The target is a bacterial plasmid stabilization protein, or possibly one domain of it: MRLVITEKAEKDLAGLDRRTSQRIRDAFDVMITNVNMVDLKKLKGTRDRWRLRVGDYRVLLQIVGDEATVYALRVKHRKEAYK

The starting design is a minibinder of 94 residues: SLEELVDELNALAEEMIEKDADKEKILEGSKDIFAKYGVDVEIIKNLEEYGLKNLPGAYVLKDKDGNYYLFAEDITWYAAKSKAEFDEIIADLQ

Co-folded model of the target and the binder:
Amino acid sequence: MRLVITEKAEKDLAGLDRRTSQRIRDAFDVMITNVNMVDLKKLKGTRDRWRLRVGDYRVLLQIVGDEATVYALRVKHRKEAYK
Amino acid sequence: SLEELVDELNALAEEMIEKDADKEKILEGSKDIFAKYGVDVEIIKNLEEYGLKNLPGAYVLKDKDGNYYLFAEDITWYAAKSKAEFDEIIADLQ
């Protein structure tokens, strides 16, 4: 399993403080090593989109092929609107 | 199929994002994909009548067969065959 962090996701991460950014990058390393150790969910309504949850942050992922490459597409803070 | 429709919607969105198209332009371009599949969609303007709110930067559409479509803030299309399934998609994105 290989992870590619897209340019947009790198910009999202660069906009976070270092502690938060590092925590998310550490979660990527855990996911690559053992996918069962992370809060990962397949998103309904699409063929290949997944969400990784890290604290108050969500990482949008795309998994291409049969596990060959995982793209980290965006990193966003959880919105307060949902109750 | 709905899955094929969503795949094409997302392929177009990804292509247009790489060309720096804004969200409204991508939504407009998506009309050709809906037309290709013979699907008439309308944008839901009063989300509260459908029990929906707090979807900043998103568009919600519905077709005649009861399918729901979300064009989310992250420039991704999601589709559901029912309101219940659509509500699950919204919850998963929060």

The site on the target is rich in positive charge. Its strands supply K41, R49, R51, R74 and K76, along with the hydrophobic L60 and L73. A loop runs from L43 to R47, and T6, K8, A81 and Y82 complete the surface. The binder meets it with its first and third helices and its second and third strands. Every structure and every change in binding here is computed by a model, and none is measured.

We begin with I17A and D92S, which together rank lower than the start. The binder's I17, in the first helix, only grazes target K8, while D92, in the third helix, forms a salt bridge with target K41. With both replaced, the model cannot place the binder reliably. Losing the charge pair is a plausible cause, but neither swap is tested alone.

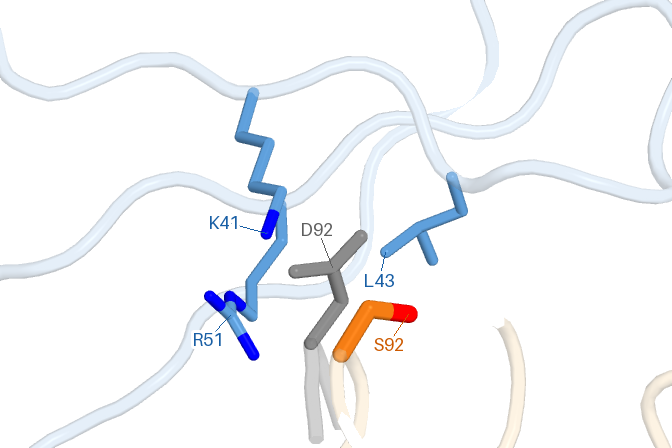
D92S is shown near target K41, L43 and R51, with the old side chain gray, the new one orange and target residues blue. Throughout, dashed lines are the polar contacts of just the one model drawn; some don't hold up in repeat predictions, and the text doesn't count them.

Variant 2 combines Y78L, E88K, A91D and Q94M, and is predicted to be damaging. In the start, binder Y78 lies against the target's L43, G45 and T46, E88 pairs with target K44, and A91 and Q94 reach target Y82, with Q94 also making a backbone hydrogen bond to R58. No dependable binding mode remains. A lysine facing K44 could repel it, though any of the swaps may contribute.

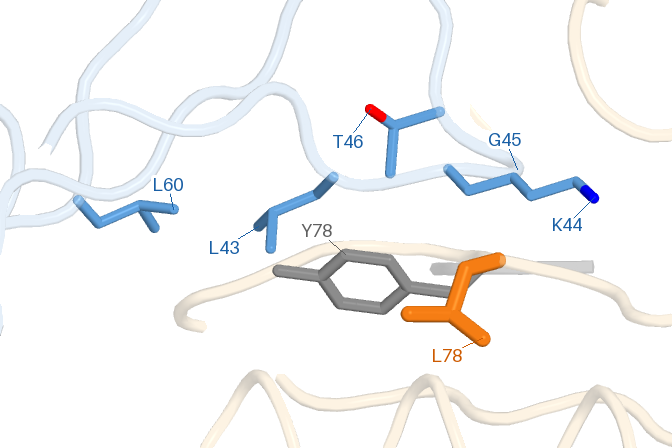
Y78L is shown beside target L43 to T46 and L60.

Next comes P56A, which is predicted to be tolerated, ranking about level with the start. Neither proline nor alanine keeps steady contact with the target from this binder loop, so the ring seems dispensable. The start remains the running best.

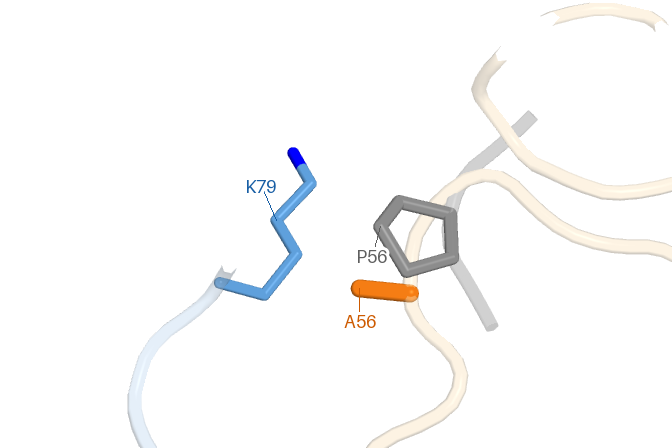
P56A is shown with target K79.

With I89W, the modelled interface deteriorates. The binder's isoleucine, in the third helix, rests against target K44, whose long carbon chain offers a nonpolar surface. With tryptophan, the model finds no convincing arrangement of the pair. Perhaps the large ring cannot fit so close to the target loop.

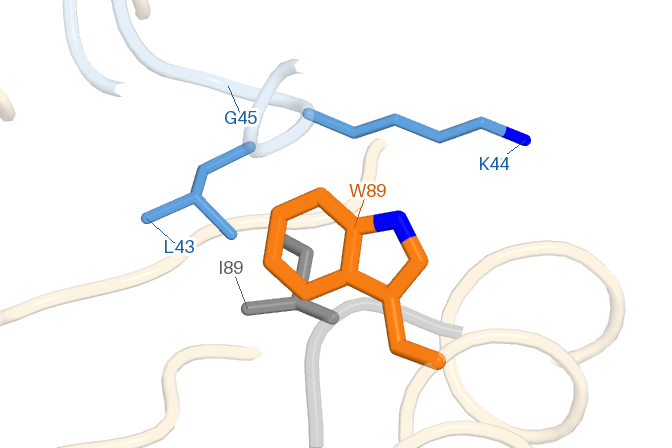
I89W is shown next to target L43, K44 and G45.

Variant 5, I17F, ranks about the same as the running best. Where the binder's isoleucine brushes target K8, phenylalanine makes fuller contact. There appears to be room for a ring, but the added contact brings no clear gain, and the swap is not kept.

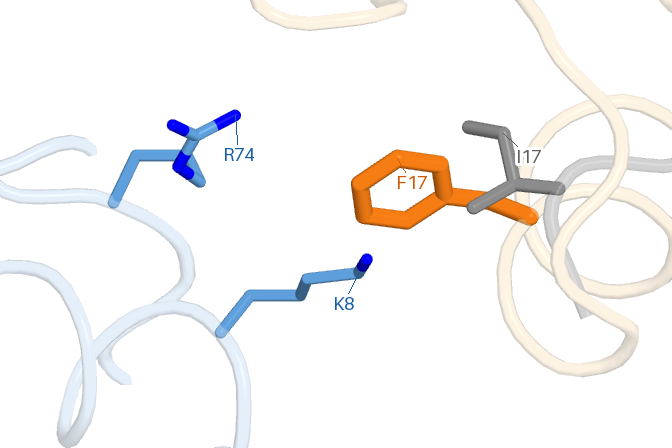
I17F is shown with target K8 and R74.

N54G with Y78V is predicted to be neutral. Binder loop position 54 has no steady contact either way. In the third strand, valine keeps target T46 but gives up the tyrosine's contacts with L43 and G45. The binder also shifts, losing its contacts with target K76 and L60 while gaining others along A81 to K83. These may compensate, so the tie need not mean that valine does the tyrosine's job.

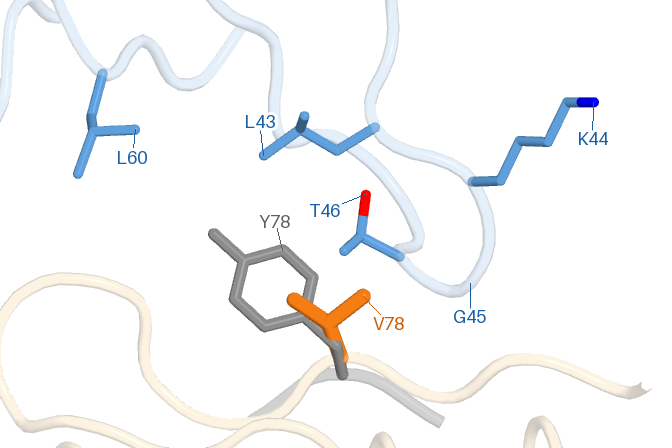
Y78V is shown against target L43 to T46 and L60.

Then E73R, which is predicted to destabilize the complex. The glutamate, in the binder's second strand, forms a salt bridge with target K76. Arginine reverses that charge, and the binder's placement becomes uncertain. Repulsion from this basic patch is the natural inference.

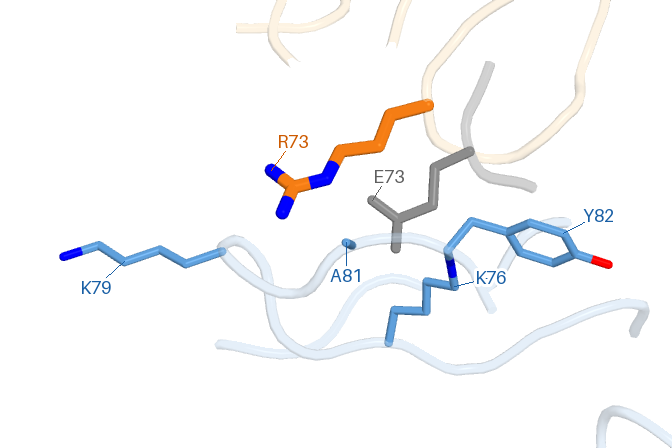
E73R is shown among target K76, K79, A81 and Y82.

Variant 8 is E14Q, and the modelled interface improves. In the binder's first helix, glutamine gives up the glutamate's salt bridge with target R49 and lightly touches T6 and L73. Elsewhere, binder N10 settles against R49, I89 reaches target G45, and D92 gains a backbone hydrogen bond to target R51. A neutral amide may let the binder seat better, outweighing the lost charge pair. This becomes the running best.

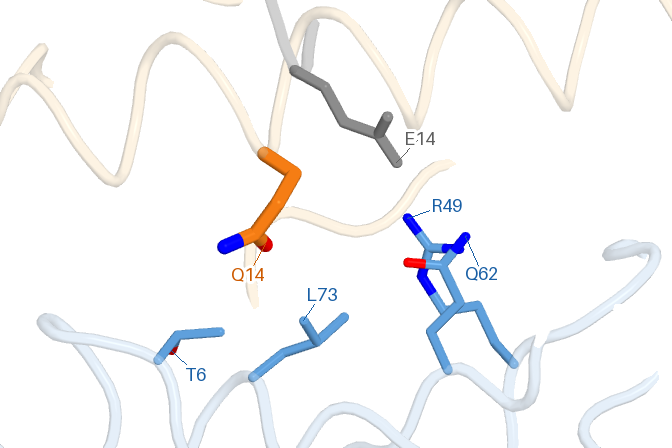
E14Q is shown with target T6, R49, Q62 and L73.

On that background, I89L underperforms in silico. The binder's isoleucine sits against target K44 and G45, whereas leucine only skims K44. Binder N10 loses R49, E73 loses its salt bridge, and D92 loses its hydrogen bond to R51. The two side chains are isomers, so shape seems to matter here, as the tryptophan also suggests.

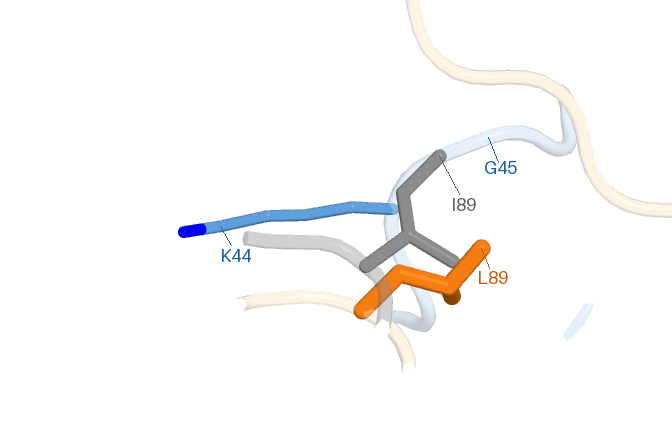
I89L is shown beside target K44 and G45.

Variant 10, D74E, is predicted to be advantageous. The aspartate, in the loop between the binder's second and third strands, now makes only slight contact with target L60 and R74. Glutamate extends that light touch to K76 and A81, while binder Q94 leaves target Y82. The longer acid may reach the basic patch more easily, although no new salt bridge appears. We carry E74 forward with Q14.

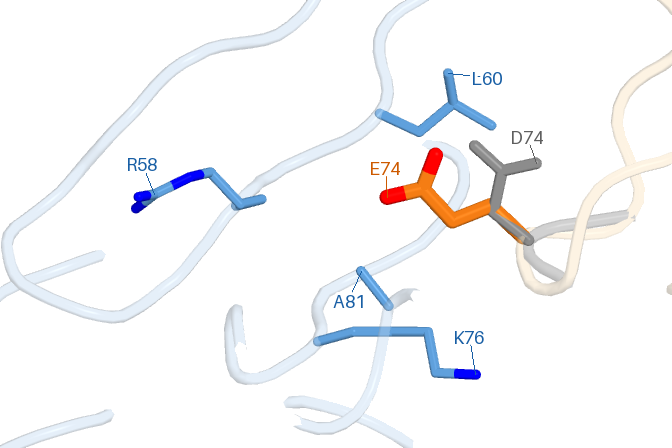
D74E is shown with target R58, L60, K76 and A81.

At the same position, E74K ranks lower than the running best. Lysine stays near target R74 but trades L60, K76 and A81 for glancing contact with Y82 and K83. The binder gains some contacts around Y82 and R74, while its first helix lets go of target R49, L73 and T6. A positive charge among these basic residues probably unsettles the fit.

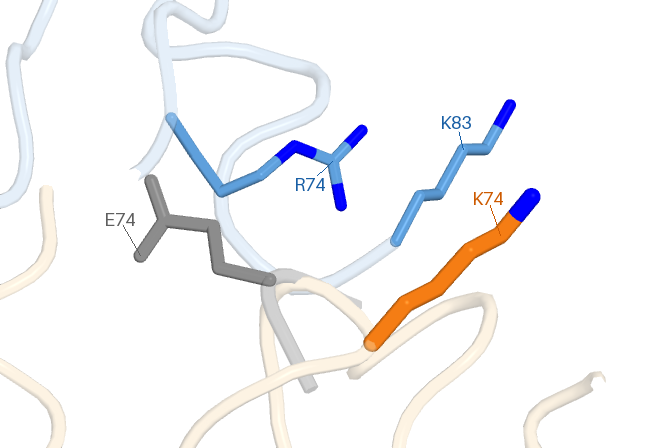
E74K is shown near target R74 and K83, with the old binder laid onto the new pose.

P56I is predicted to be tolerated, with no clear change in rank. The binder's proline by now grazes target Y82 and K83, and isoleucine grazes only K83. Gains at target Y82, L60 and R74 come with losses at R49, L73 and K8, apparently an even trade. Proline stays.

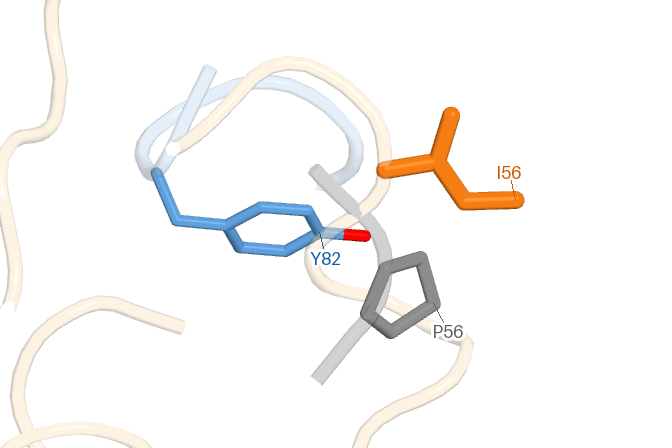
P56I is shown with target Y82.

Variant 13, T76E, is predicted to be damaging. The threonine, in the binder's third strand, makes faint contact with target T46, R49 and L60. Glutamate presses against R49 and L60 and forms a salt bridge with R49. Other contacts appear too, but binder Q14 leaves target L73, and E18 loses hydrogen bonds to target T6 and the K8 backbone. Those losses, or the cost of placing a charge against leucine, may outweigh the new bridge.

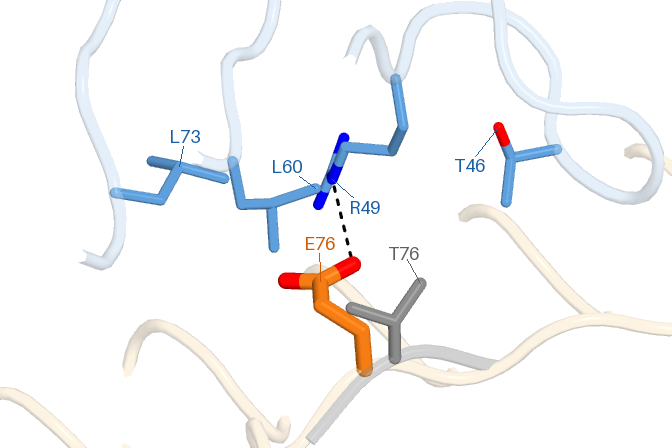
T76E is shown among target T46, R49, L60 and L73.

I17V and I75E together outperform the running best in silico. At binder position 17, valine rests on target K8 just as isoleucine does by this stage. In the third strand, I75 hardly reaches target R74, while E75 forms salt bridges with both R74 and K76. That charge match is the likelier explanation, though the swaps are not separated. Both are kept.

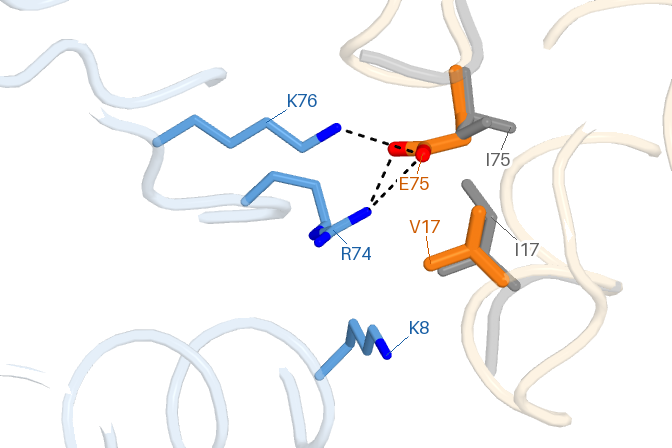
I17V and I75E are shown with target K8, R74 and K76.

With E74R and Y78L, the modelled interface deteriorates sharply. The binder's arginine lies against target L60 and K76, more closely than the glutamate does, but brings like charges together. Leucine keeps target G45 and T46 and loses L43, and binder I89 slips off G45. Either swap could be responsible, though the earlier lysine result casts suspicion on the arginine.

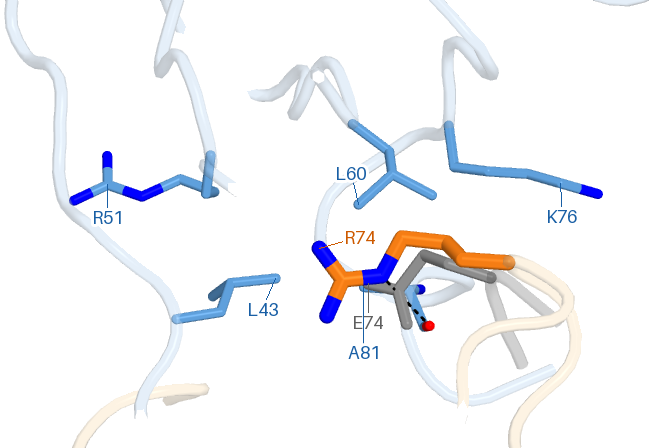
E74R is shown with target L43, R51, L60, K76 and A81.

Variant 16, N10W, ranks far lower than the running best. In the binder's first helix, asparagine here touches target T46 and R49 only lightly, and tryptophan leans firmly on both. Binder E73 gains target A81, while E18 loses its hydrogen bond to target T6. The bulk may disturb how the helix sits, but the contacts do not account for so large a drop.

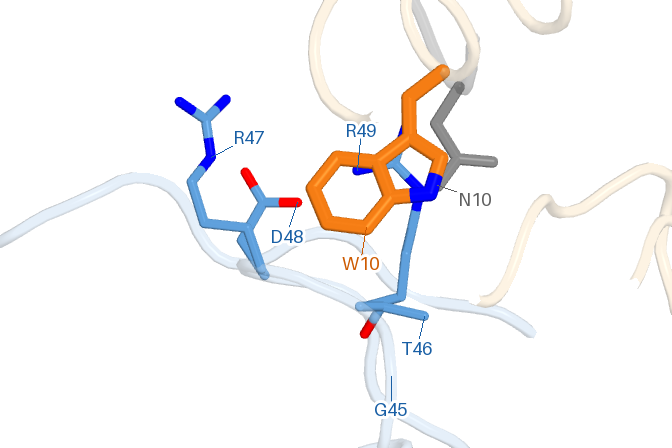
N10W is shown beside target G45 to R49.

D7G, V17Y, K25V and D40S are together predicted to stabilize the complex. Glycine gives up binder D7's salt bridge with target R47, while binder E3 moves against R47 and V6 against T46. Tyrosine keeps the valine's contact with target K8, and also lies against R74 and hydrogen bonds to it. Binder positions 25 and 40 have no steady target contact. Binder E18 moves away from the like-charged target E7 but loses its bond to the K8 backbone, and D20 loses a salt bridge with target K11. Tyrosine's hydroxyl offers something phenylalanine lacks, yet no swap can take sole credit. All four enter the running best.

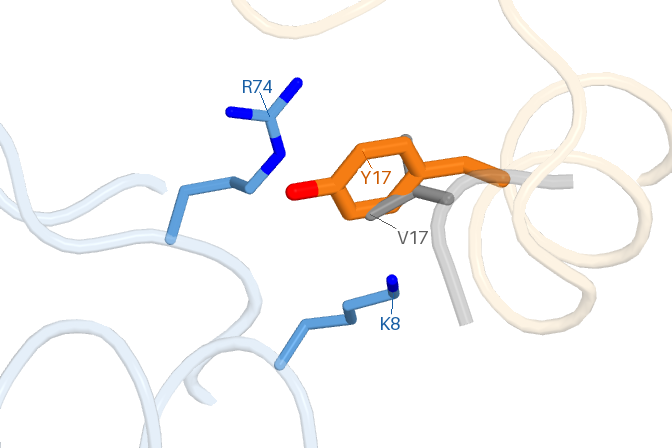
V17Y is shown with target K8 and R74.

The combination V6T, A79T, I89D and D92Q is predicted to be severely damaging. In the running best, binder V6 touches target T46, A79 makes a backbone-to-backbone hydrogen bond with G45, I89 covers K44 and G45, and D92 pairs with K41 and K44. After the swaps, the model has no trustworthy placement for the binder. All four positions grip the same stretch of the target, and their effects cannot be told apart.

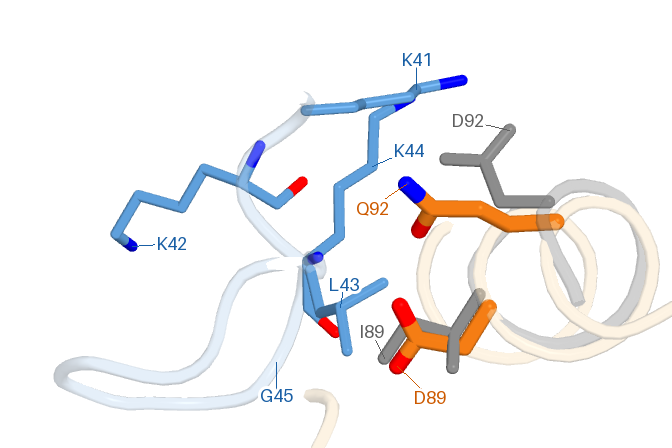
D92Q and I89D are shown along target K41 to G45, with the variant laid onto the earlier design's pose.

The best design overall is variant 17, which carries D7G, E14Q, I17Y, K25V, D40S, D74E and I75E: SLEELVGELNALAQEMYEKDADKEVILEGSKDIFAKYGVSVEIIKNLEEYGLKNLPGAYVLKDKDGNYYLFAEEETWYAAKSKAEFDEIIADLQ

It ranks far higher than the start, and the model is confident in its predicted interface.

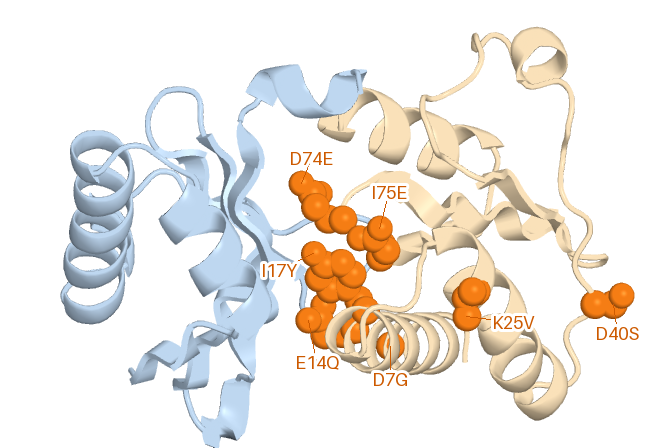
The whole final complex is shown with the target pale blue, the binder pale orange and the side chains that differ from the start as orange spheres.

So what does this target want from a binder? Along its K41 to R47 stretch, the predictions favor a close fit. Binder A79 bonds to the G45 backbone, Y78 covers L43 and T46, and the acids E88 and D92 meet K44, with D92 also reaching K41. Position 89 prefers isoleucine to both leucine and tryptophan. Tyrosine is the safer choice at 78, although valine ties in a shifted pose.

Around target R74 and K76, the predictions favor acids at binder positions 73 to 75, with glutamate ahead of aspartate at 74. Every variant that puts lysine or arginine at 73 or 74 ranks lower.

Along the binder's first helix, they favor modest, neutral polar side chains: N10 against target R49 and Q14 against L73. Position 17 accepts several sizes, and the best design has a tyrosine there spanning target K8 and R74.

The things to avoid, on these predictions, are positive charge facing the basic patches, tryptophan at binder positions 10 and 89, and glutamate at 14 or 76. Both of those glutamates form a salt bridge with target R49, and both rank below a neutral residue, so even on this basic surface a charge pair has to be judged by how the rest of the interface fits around it.